Shaping a minibinder against a NUDIX domain protein

This site, on a NUDIX domain-containing protein from Pseudomonadota, posed a problem of mixed chemistry. Aliphatic and aromatic side chains lay among many charged ones, and covering a nonpolar surface can strip water from the charges beside it. The binder had 63 residues and met the target with an N-terminal loop and two helices.

Target sequence: MPIPAFLAAIRQKIGHELVLVPTVVVLVRAPDGRILIVHDLDADTWTLPGGIIEPGETPADAAVREVWEEAGILVKLNRIAGIVGGPGCETSYRNGDKIAWVATVFDATAEDVRTTADGHEIKDAKFVSTGELASIPMRADAKRFLSMAQEPAVGARFEPASWRPPHQPT

Starting binder: FVLYSYSSSGGAETYKERRERVRERSRKAALEVIEAAAKAGKPLSESDAKHVAPHLEYLENNP

Computed backbone of the complex, before any changes:
């Protein structure tokens, strides 16, 4: 997945320093309940489709675009399952680049789950049952996103705040 | 999920190269289904038509 043009321009000015970026992650379900996963070629692990929201792009459009680009699957977005950010929501690259991210997690459905005939590109995306997930090497963050799909929907989920105003002893 | 990547084996895929790969994937997906129907002497099934349509729309909108 190439670096977005806007982020490449920022990197020219700040080098490898930490940048905080908005992202999307998409929980895509087939009618039979299988879940779409995509292959991260660099890490040789499976993960959920998603990526950086680009300037001028809504989060919903980013979500639909990322699933299409990564898997060739057209999705219908149903709701926001949650938002994820903060501790542990960072990526470091071999070249020294550092990114912190905030992810909007969407629930989505796909009616047509048929992958393309290009064996190289089809191997990059597949629908799997929840039973099969136990035997698949998944990226660590995927478990956190998958758990958001398994609980009853009361509304979009977020980690409760723990910040308090600083206490000044007198 | 993956934000962006650097490949040690051949350099990072450019935005243009990714768009070309995604377009070729869509072209191949549509042609495979259309050619199979033509070889069988049959019109596209409703399921095949639903599969092909978004790939053709993508190709039309992303020349």
């Amino acid at each position: 997945m190439p670096i977005p043009a806007f982020l490449a321009a920022i990197r020219q000015k700040i080098g490898h320093e930490l940048v905080l970026v908005p992202t999307v992650v998409v929980l895509v379900r087939a009618p039979d309940g299988r879940i779409l996963i995509v292959h991260d070629l660099d890490a040789d692990t499976w993960t959920l489709p998603g990526g950086i929201i680009e300037p001028g792009e809504t989060p919903a459009d980013a979500a639909v675009r990322e699933v299409w680009e990564e898997a060739g699957i057209l999705v219908k977005l149903n709701r926001i399952a949650g938002i994820v950010g903060g501790p542990g929501c960072e990526t470091s690259y071999r070249n020294g680049d550092k990114i912190a991210w905030v992810a909007t997690v969407f629930d989505a459905t796909a009616e047509d789950v048929r992958t393309t005939a290009d064996g190289h590109e089809i191997k990059d995306a597949k629908f799997v049952s929840t039973g099969e997930l136990a035997s698949i090497p998944m990226r660590a963050d995927a478990k956190r996103f998958l758990s958001m799909a398994q609980e009853p929907a009361v509304g979009a989920r977020f980690e409760p705040a723990s910040w308090r105003p600083p206490h000044q002893p007198t | 999920f993956v934000l962006y990547s650097y490949s040690s084996s051949g350099g990072a895929e450019t935005y243009k190269e990714r768009r070309e790969r995604v377009r070729e994937r869509s072209r191949k997906a549509a042609l495979e289904v259309i050619e199979a129907a033509a070889k069988a002497g049959k019109p596209l099934s409703e399921s095949d038509a639903k599969h092909v349509a978004p790939h053709l729309e993508y190709l039309e909108n992303n020349p």

Every structure and every effect on binding described here came from computation, not experiment. Each candidate was built on the running best, initially the starting binder, and swaps always refer to binder positions.

1. F1Y+Y4I+R21A. In the binder's loop, F1 lay against target T23, V25, G50, W101 and F145, while Y4 covered target I3, L7, I52, Y93 and I99 and hydrogen-bonded to D97. Binder R21, in helix 1, had no steady partner. Introducing these swaps gave no real shift in predicted binding, so the starting binder stayed. Y1 moved to target R139 and D141, I4 kept part of its patch, and A21 met target H120. The contacts did not explain why the losses cost so little.

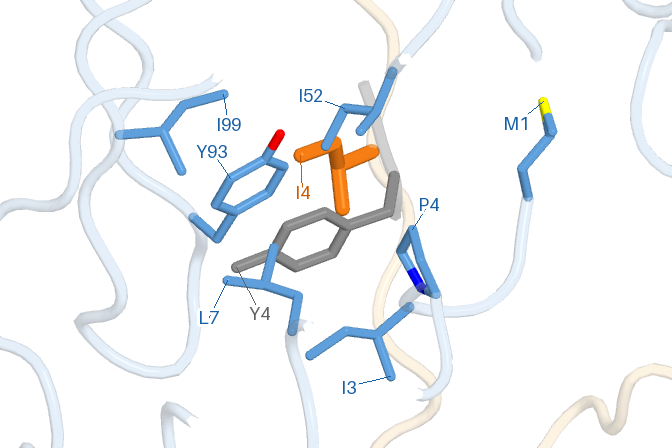
Y4I near target I52, Y93 and I99, with the old side chain gray, the new one orange and target residues blue. These views use one predicted model apiece and draw its polar contacts as dashes; a bond that most other predictions lack is treated as absent in the text.

2. R18I+Y58K. R18, in helix 1, touched target P2 and formed a salt bridge with E69; Y58, in helix 2, leaned on target W68. This pair underperformed the running best by a wide predicted margin. The binder could not be placed reliably, and either lost interaction might have been responsible.

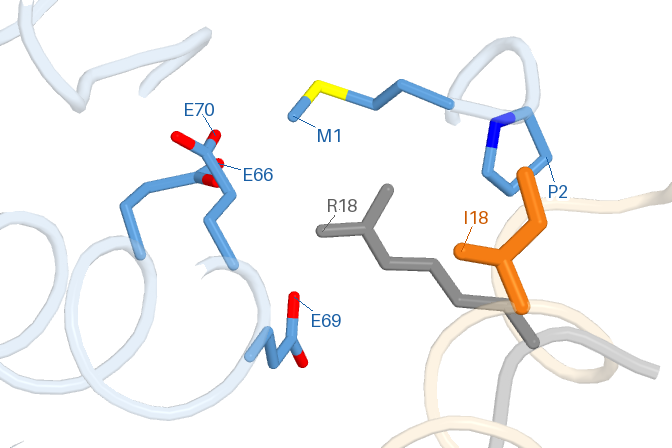
R18I, laid onto the earlier design's pose, near target M1, P2 and E69.

3. V2F+Y15S. Loop residue V2 rested on target D40, and Y15, in helix 1, touched target P4 and hydrogen-bonded to E54. Predicted affinity was essentially unaltered, and neither swap was kept. F2 additionally reached target M1 and I122, while S15 had no lasting contact. A gain and a loss may have cancelled.

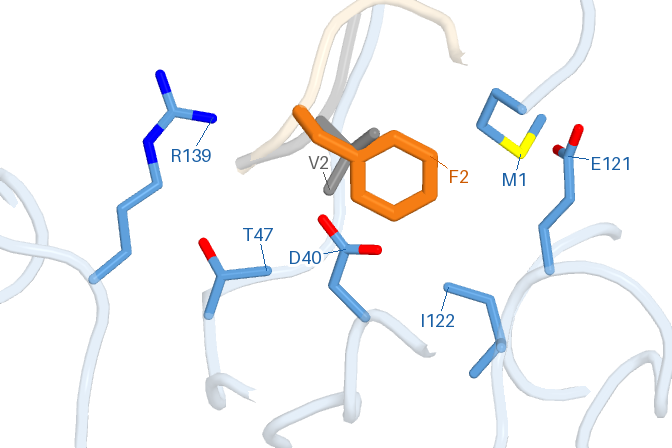
V2F beside target M1, D40 and I122.

4. V2L+H55N+Y58R. V2 touched target D40, while H55 and Y58 of helix 2 both lay against target W68. The binder was now predicted to bind far less readily. No dependable arrangement emerged, plausibly because both rings facing the tryptophan had given way to nonaromatic polar groups.

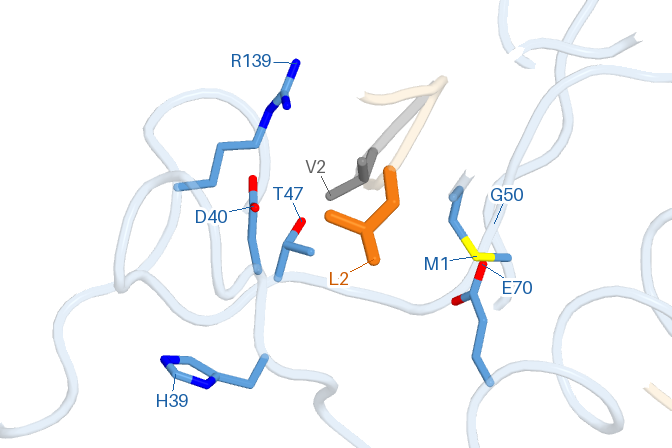
V2L near target M1, D40 and T47.

5. F1M+Y15V+P54V. F1 occupied the pocket around target T23, V25 and W101, Y15 met target P4 and E54, and P54, in helix 2, touched target W68. In the model, this set seemed to favor complex formation, and it became the running best. Binder M1 kept most pocket contacts and the backbone hydrogen bonds to target T47 and R139. V15 met target P2, and V54 spanned target W68 and L74. Flexible methionine may have fitted the pocket comfortably, and valine may have steadied helix 2 by supplying the amide hydrogen that proline lacks, but no swap was isolated.

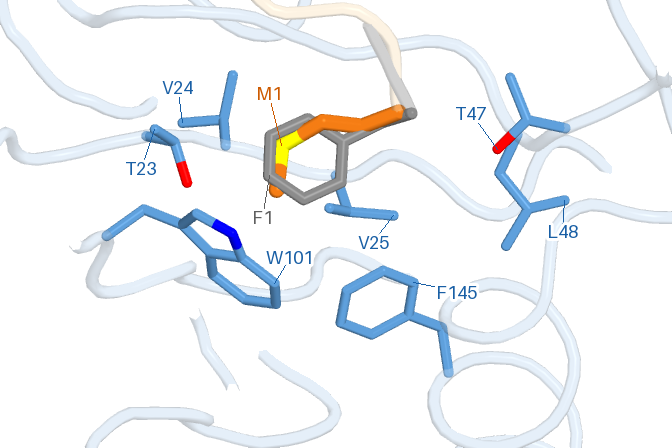
F1M among target T23, V25, W101 and F145.

6. L3V+R18H+D48S. Loop residue L3 nestled among target T23, G51, I52, I99 and W101. R18 paired with target E69, and D48, in helix 2, with target R114. Computed binding trailed that of the running best badly. V3 reached only target I52 and I99, and both salt bridges disappeared, although S48 still hydrogen-bonded to target R114. Poorer filling and lost charge pairing could both have contributed.

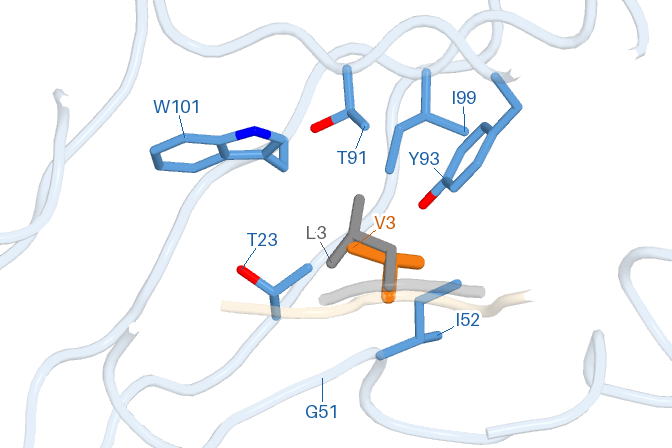
L3V among target T23, I52, I99 and W101.

7. V2W+V15E. V2 lay on target D40 and V15 on target P2. Making these swaps brought a decline in predicted binding. W2 moved onto target V25, G50 and F145, while binder M1 lost target T23, V25 and its hydrogen bond to T47. E15 found no partner. The bulky indole apparently competed with its neighbor for the pocket.

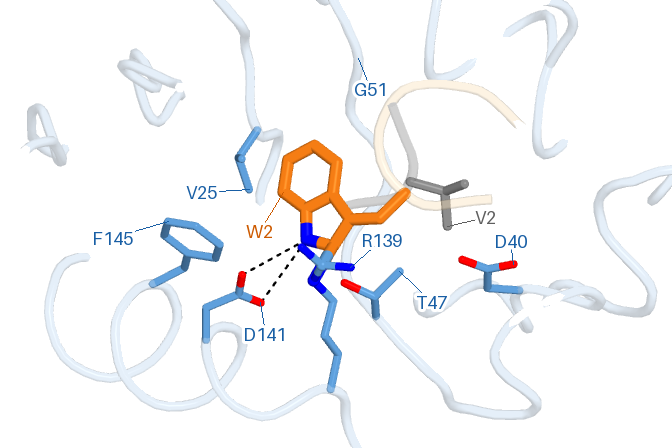
V2W near target V25, R139 and F145.

8. R18E+S47L. R18 formed its salt bridge with target E69, and S47, in helix 2, made a backbone hydrogen bond to target R114. The pair underperformed the running best in the calculation. L47 shifted to target E111 and D112, and E18 put its carboxylate close to target E69. Repulsion replacing attraction was a likely part of the cost.

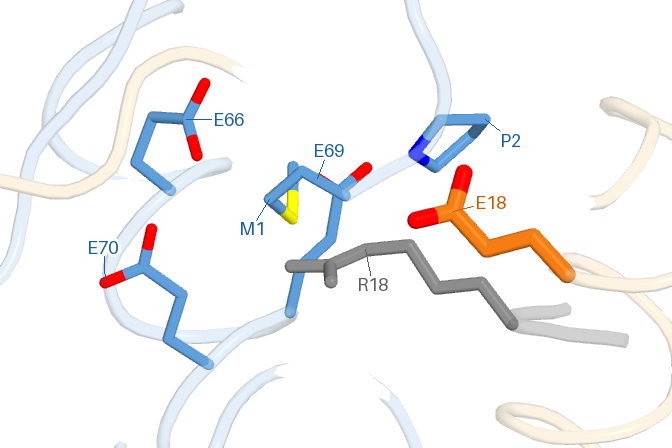
R18E beside target P2, E66 and E69.

9. Y6S+H51Y+H55K. Loop residue Y6 touched target N95. In helix 2, H51 lay on target D112 and R114, hydrogen-bonding to the former, and H55 met target W68. Expected affinity stayed about level, so the running best stood. S6 added target Y93, and Y51 kept its neighbors without the hydrogen bond. K55 stayed on target W68 and bonded to the G72 backbone, suggesting that lysine's methylene chain could stand in for a ring.

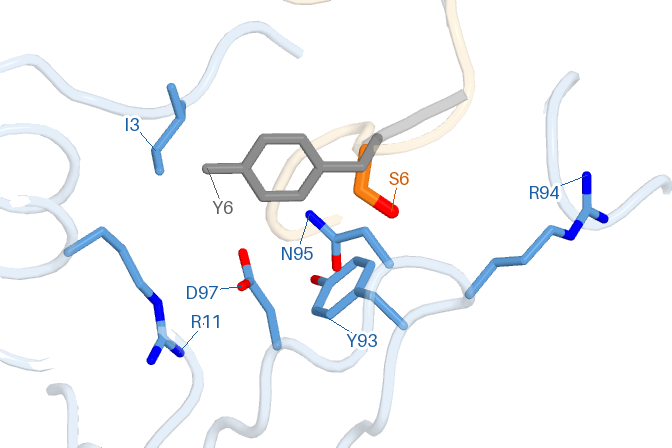
Y6S near target Y93, N95 and D97.

10. R25L+D48H. From helix 1, R25 hydrogen-bonded to the backbone of target W68 and E69 and touched A71 and T116; D48 paired with target R114. The modelled binder now engaged the target much less readily. Its placement was too uncertain to read contacts from, perhaps because each helix had lost a polar tether.

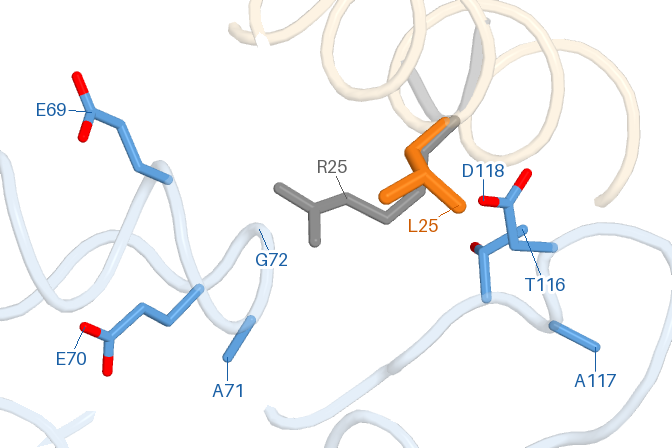
R25L, laid onto the earlier design's pose, near target E69, A71 and T116.

11. R25K+A29V+S47G. R25 held the backbone of target W68 and E69, A29, a turn further along, touched target T116, and S47 bonded to target R114. Relative to the running best, these swaps were predicted to disfavor complex formation. K25 kept the bond to target E69 but lost W68, V29 only grazed target T116, and G47 disengaged. Glycine may also have loosened helix 2.

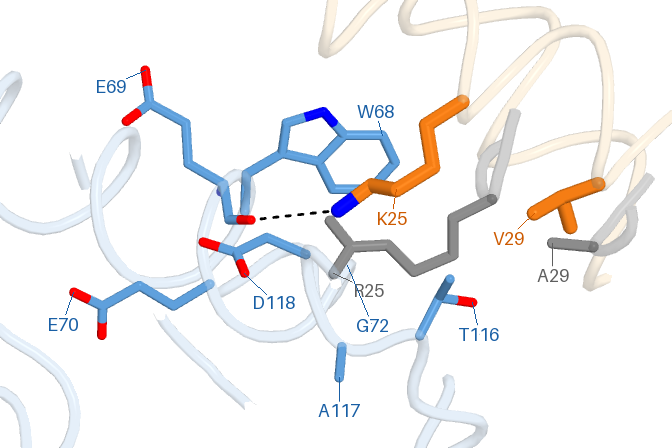
R25K+A29V near target W68, E69 and T116.

12. R25M+K50R. R25 made those same backbone hydrogen bonds, while K50, in helix 2, only brushed target E111. Predicted binding fell behind that of the running best. M25 lay along target E69, T116, A117 and D118, and R50 had no stable contact. The added packing probably did not repay the lost hydrogen bonds in this setting, where binder R18 also slipped off target M1 and P2.

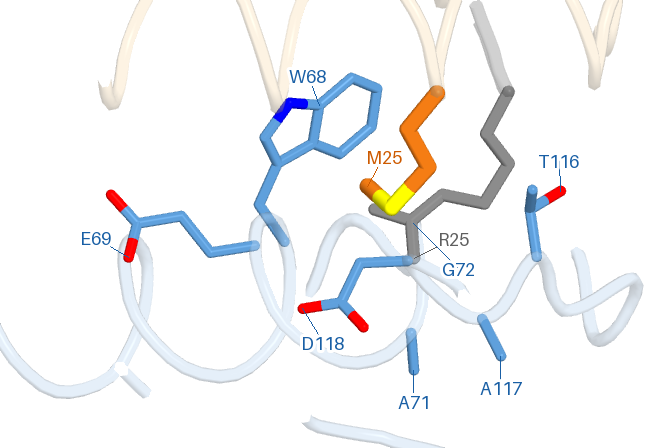
R25M beside target E69, T116, A117 and D118.

13. L3N+D48A. L3 sat in the nonpolar patch around target I52, I99 and W101, and D48 paired with target R114. With these swaps came a drop in computed binding. N3 left the patch for glancing contacts near target D40 and T47, and A48 could form no salt bridge. An amide is costly to bury among hydrocarbons, which may explain the departure of N3.

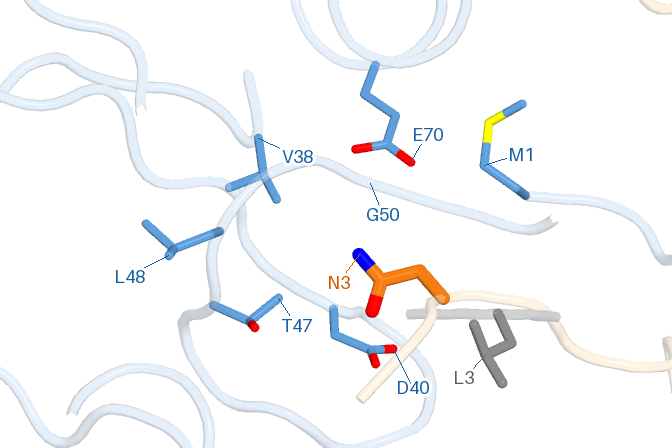
L3N near target V38, D40 and T47.

14. Y6S+R18F+R25Q. Y6 touched target N95, R18 met target M1 and P2 and paired with E69, and R25 bonded to the backbone of target W68 and E69. This set was predicted to outperform the running best and replaced it. S6 touched target Y93, F18 lay across target M1, P2 and E69, and Q25 met target D118. Binder R19 gained a salt bridge to target E54. The phenyl ring may have covered the target's N-terminus well while R19 took over charge pairing, though the swaps could not be credited separately.

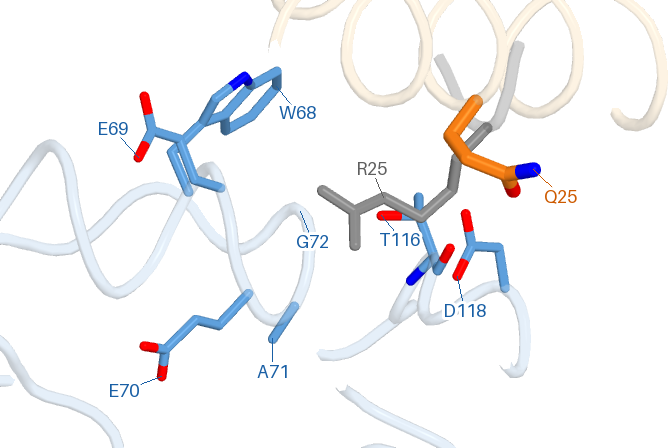
R25Q near target E69, T116 and D118.

15. V15I+Q25D+A29V. Along helix 1, V15 touched target P2, Q25 touched target D118, and A29 skimmed target T116. Modelled affinity was little changed, and the swaps were not carried forward. I15 stayed on target P2, D25 just reached target H120, and V29 made no steady contact. Positions 25 and 29 seemed to contribute little in this background.

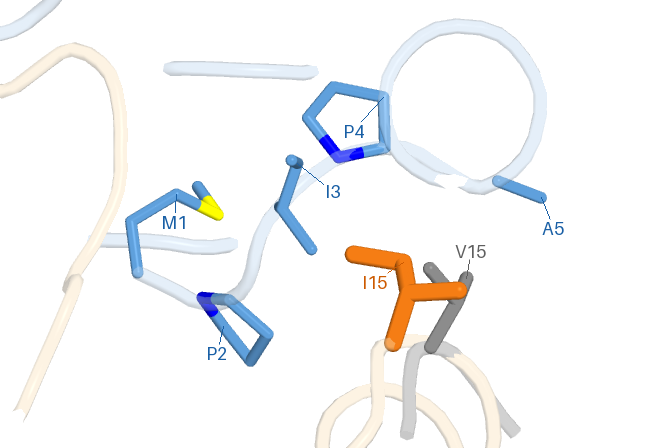
V15I beside target P2, I3 and P4.

16. V2I+T14Q. V2 now contacted target M1, D40 and I122, while T14 lightly brushed target P2. The resulting binder was expected to bind more readily and became the running best. I2 lay against target M1, D40 and T47, and Q14 remained marginal. Binder S5 gained target D42, and S8 bonded to the backbone of target I3. The extra methyl group may have seated the loop better, although an indirect effect of Q14 could not be excluded.

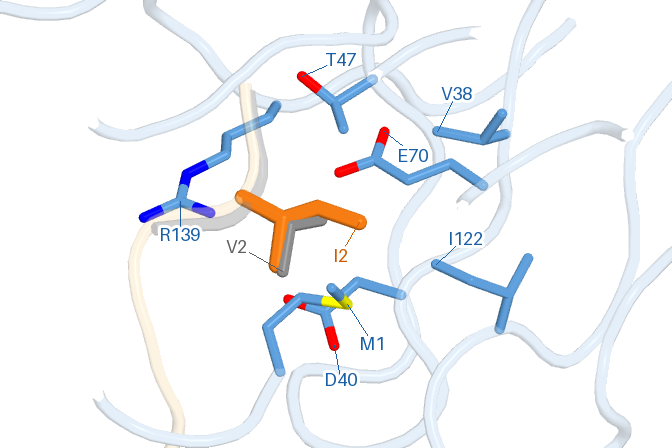
V2I among target M1, D40 and T47.

17. I2A+F18H+R19K. I2 touched target M1, D40 and T47, F18 spread over target M1, P2, E69, D118 and E121, and R19 bridged target E54 and E69. Predicted binding lagged far behind that of the running best. A2 retained only target D40, H18 only target M1 and P2, and K19 held neither glutamate. Smaller side chains probably cost packing, and lysine may have lacked the guanidinium's ability to span two carboxylates.

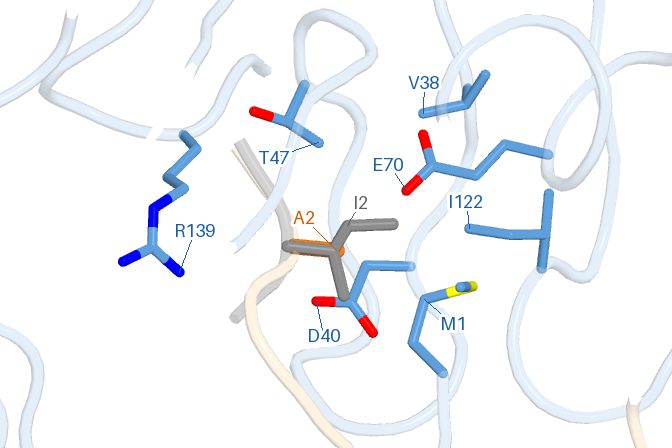
I2A near target M1, D40 and T47.

18. Q14N+V15A+H55W. Q14 grazed target P2, V15 rested on it, and H55 lay against target W68. Introducing these swaps produced a steep decline in predicted binding. There was no trustworthy model of the complex to inspect, so reduced cover of target P2 and crowding at W68 remained guesses.

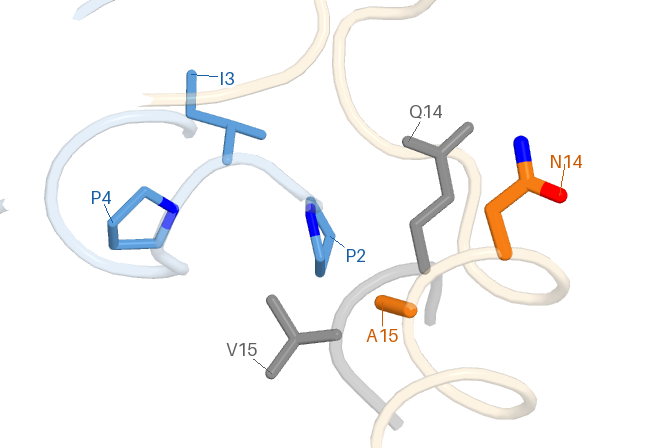
V15A+Q14N near target P2, I3 and P4.

The best design overall was candidate 16, which carried F1M+V2I+Y6S+T14Q+Y15V+R18F+R25Q+P54V. Its predicted binding was far better than that of the starting binder, and its interface was modelled with confidence.

Final binder: MILYSSSSSGGAEQVKEFRERVREQSRKAALEVIEAAAKAGKPLSESDAKHVAVHLEYLENNP

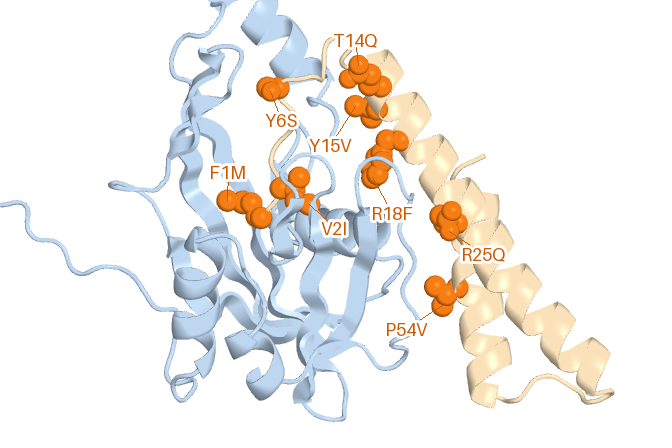
The whole final complex, with the target pale blue, the binder pale orange and side chains that differ from the start as orange spheres.

Because the swaps came in groups, the preferences of this target had to be inferred. In the binder's loop, the predictions favored methionine at position 1 for the pocket around target V25 and W101, isoleucine at 2, and leucine at 3 against target I52 and I99. Binder Y4 added packing and a hydrogen bond to target D97, though one candidate tolerated its replacement. Alanine, leucine or tryptophan at 2, and valine or asparagine at 3, appeared only in poorer candidates.

In helix 1, they favored phenylalanine at 18 over target M1 and P2, with binder R19 facing target E54 and E69 and binder R21 facing target D118 and E121. Glutamate, histidine and isoleucine at 18 all accompanied losses. Replacing R25 was tolerated only in designs that also carried F18 and S6.

In helix 2, they favored S47 and D48 as polar partners for target R114, H51 against target D112, and V54, H55 and Y58 gathered around target W68. Lysine was tolerated at 55, whereas asparagine and tryptophan came with large predicted losses. Every candidate that gave up the acid at 48 or the aromatic ring at 58 was predicted to bind worse, making those changes to avoid.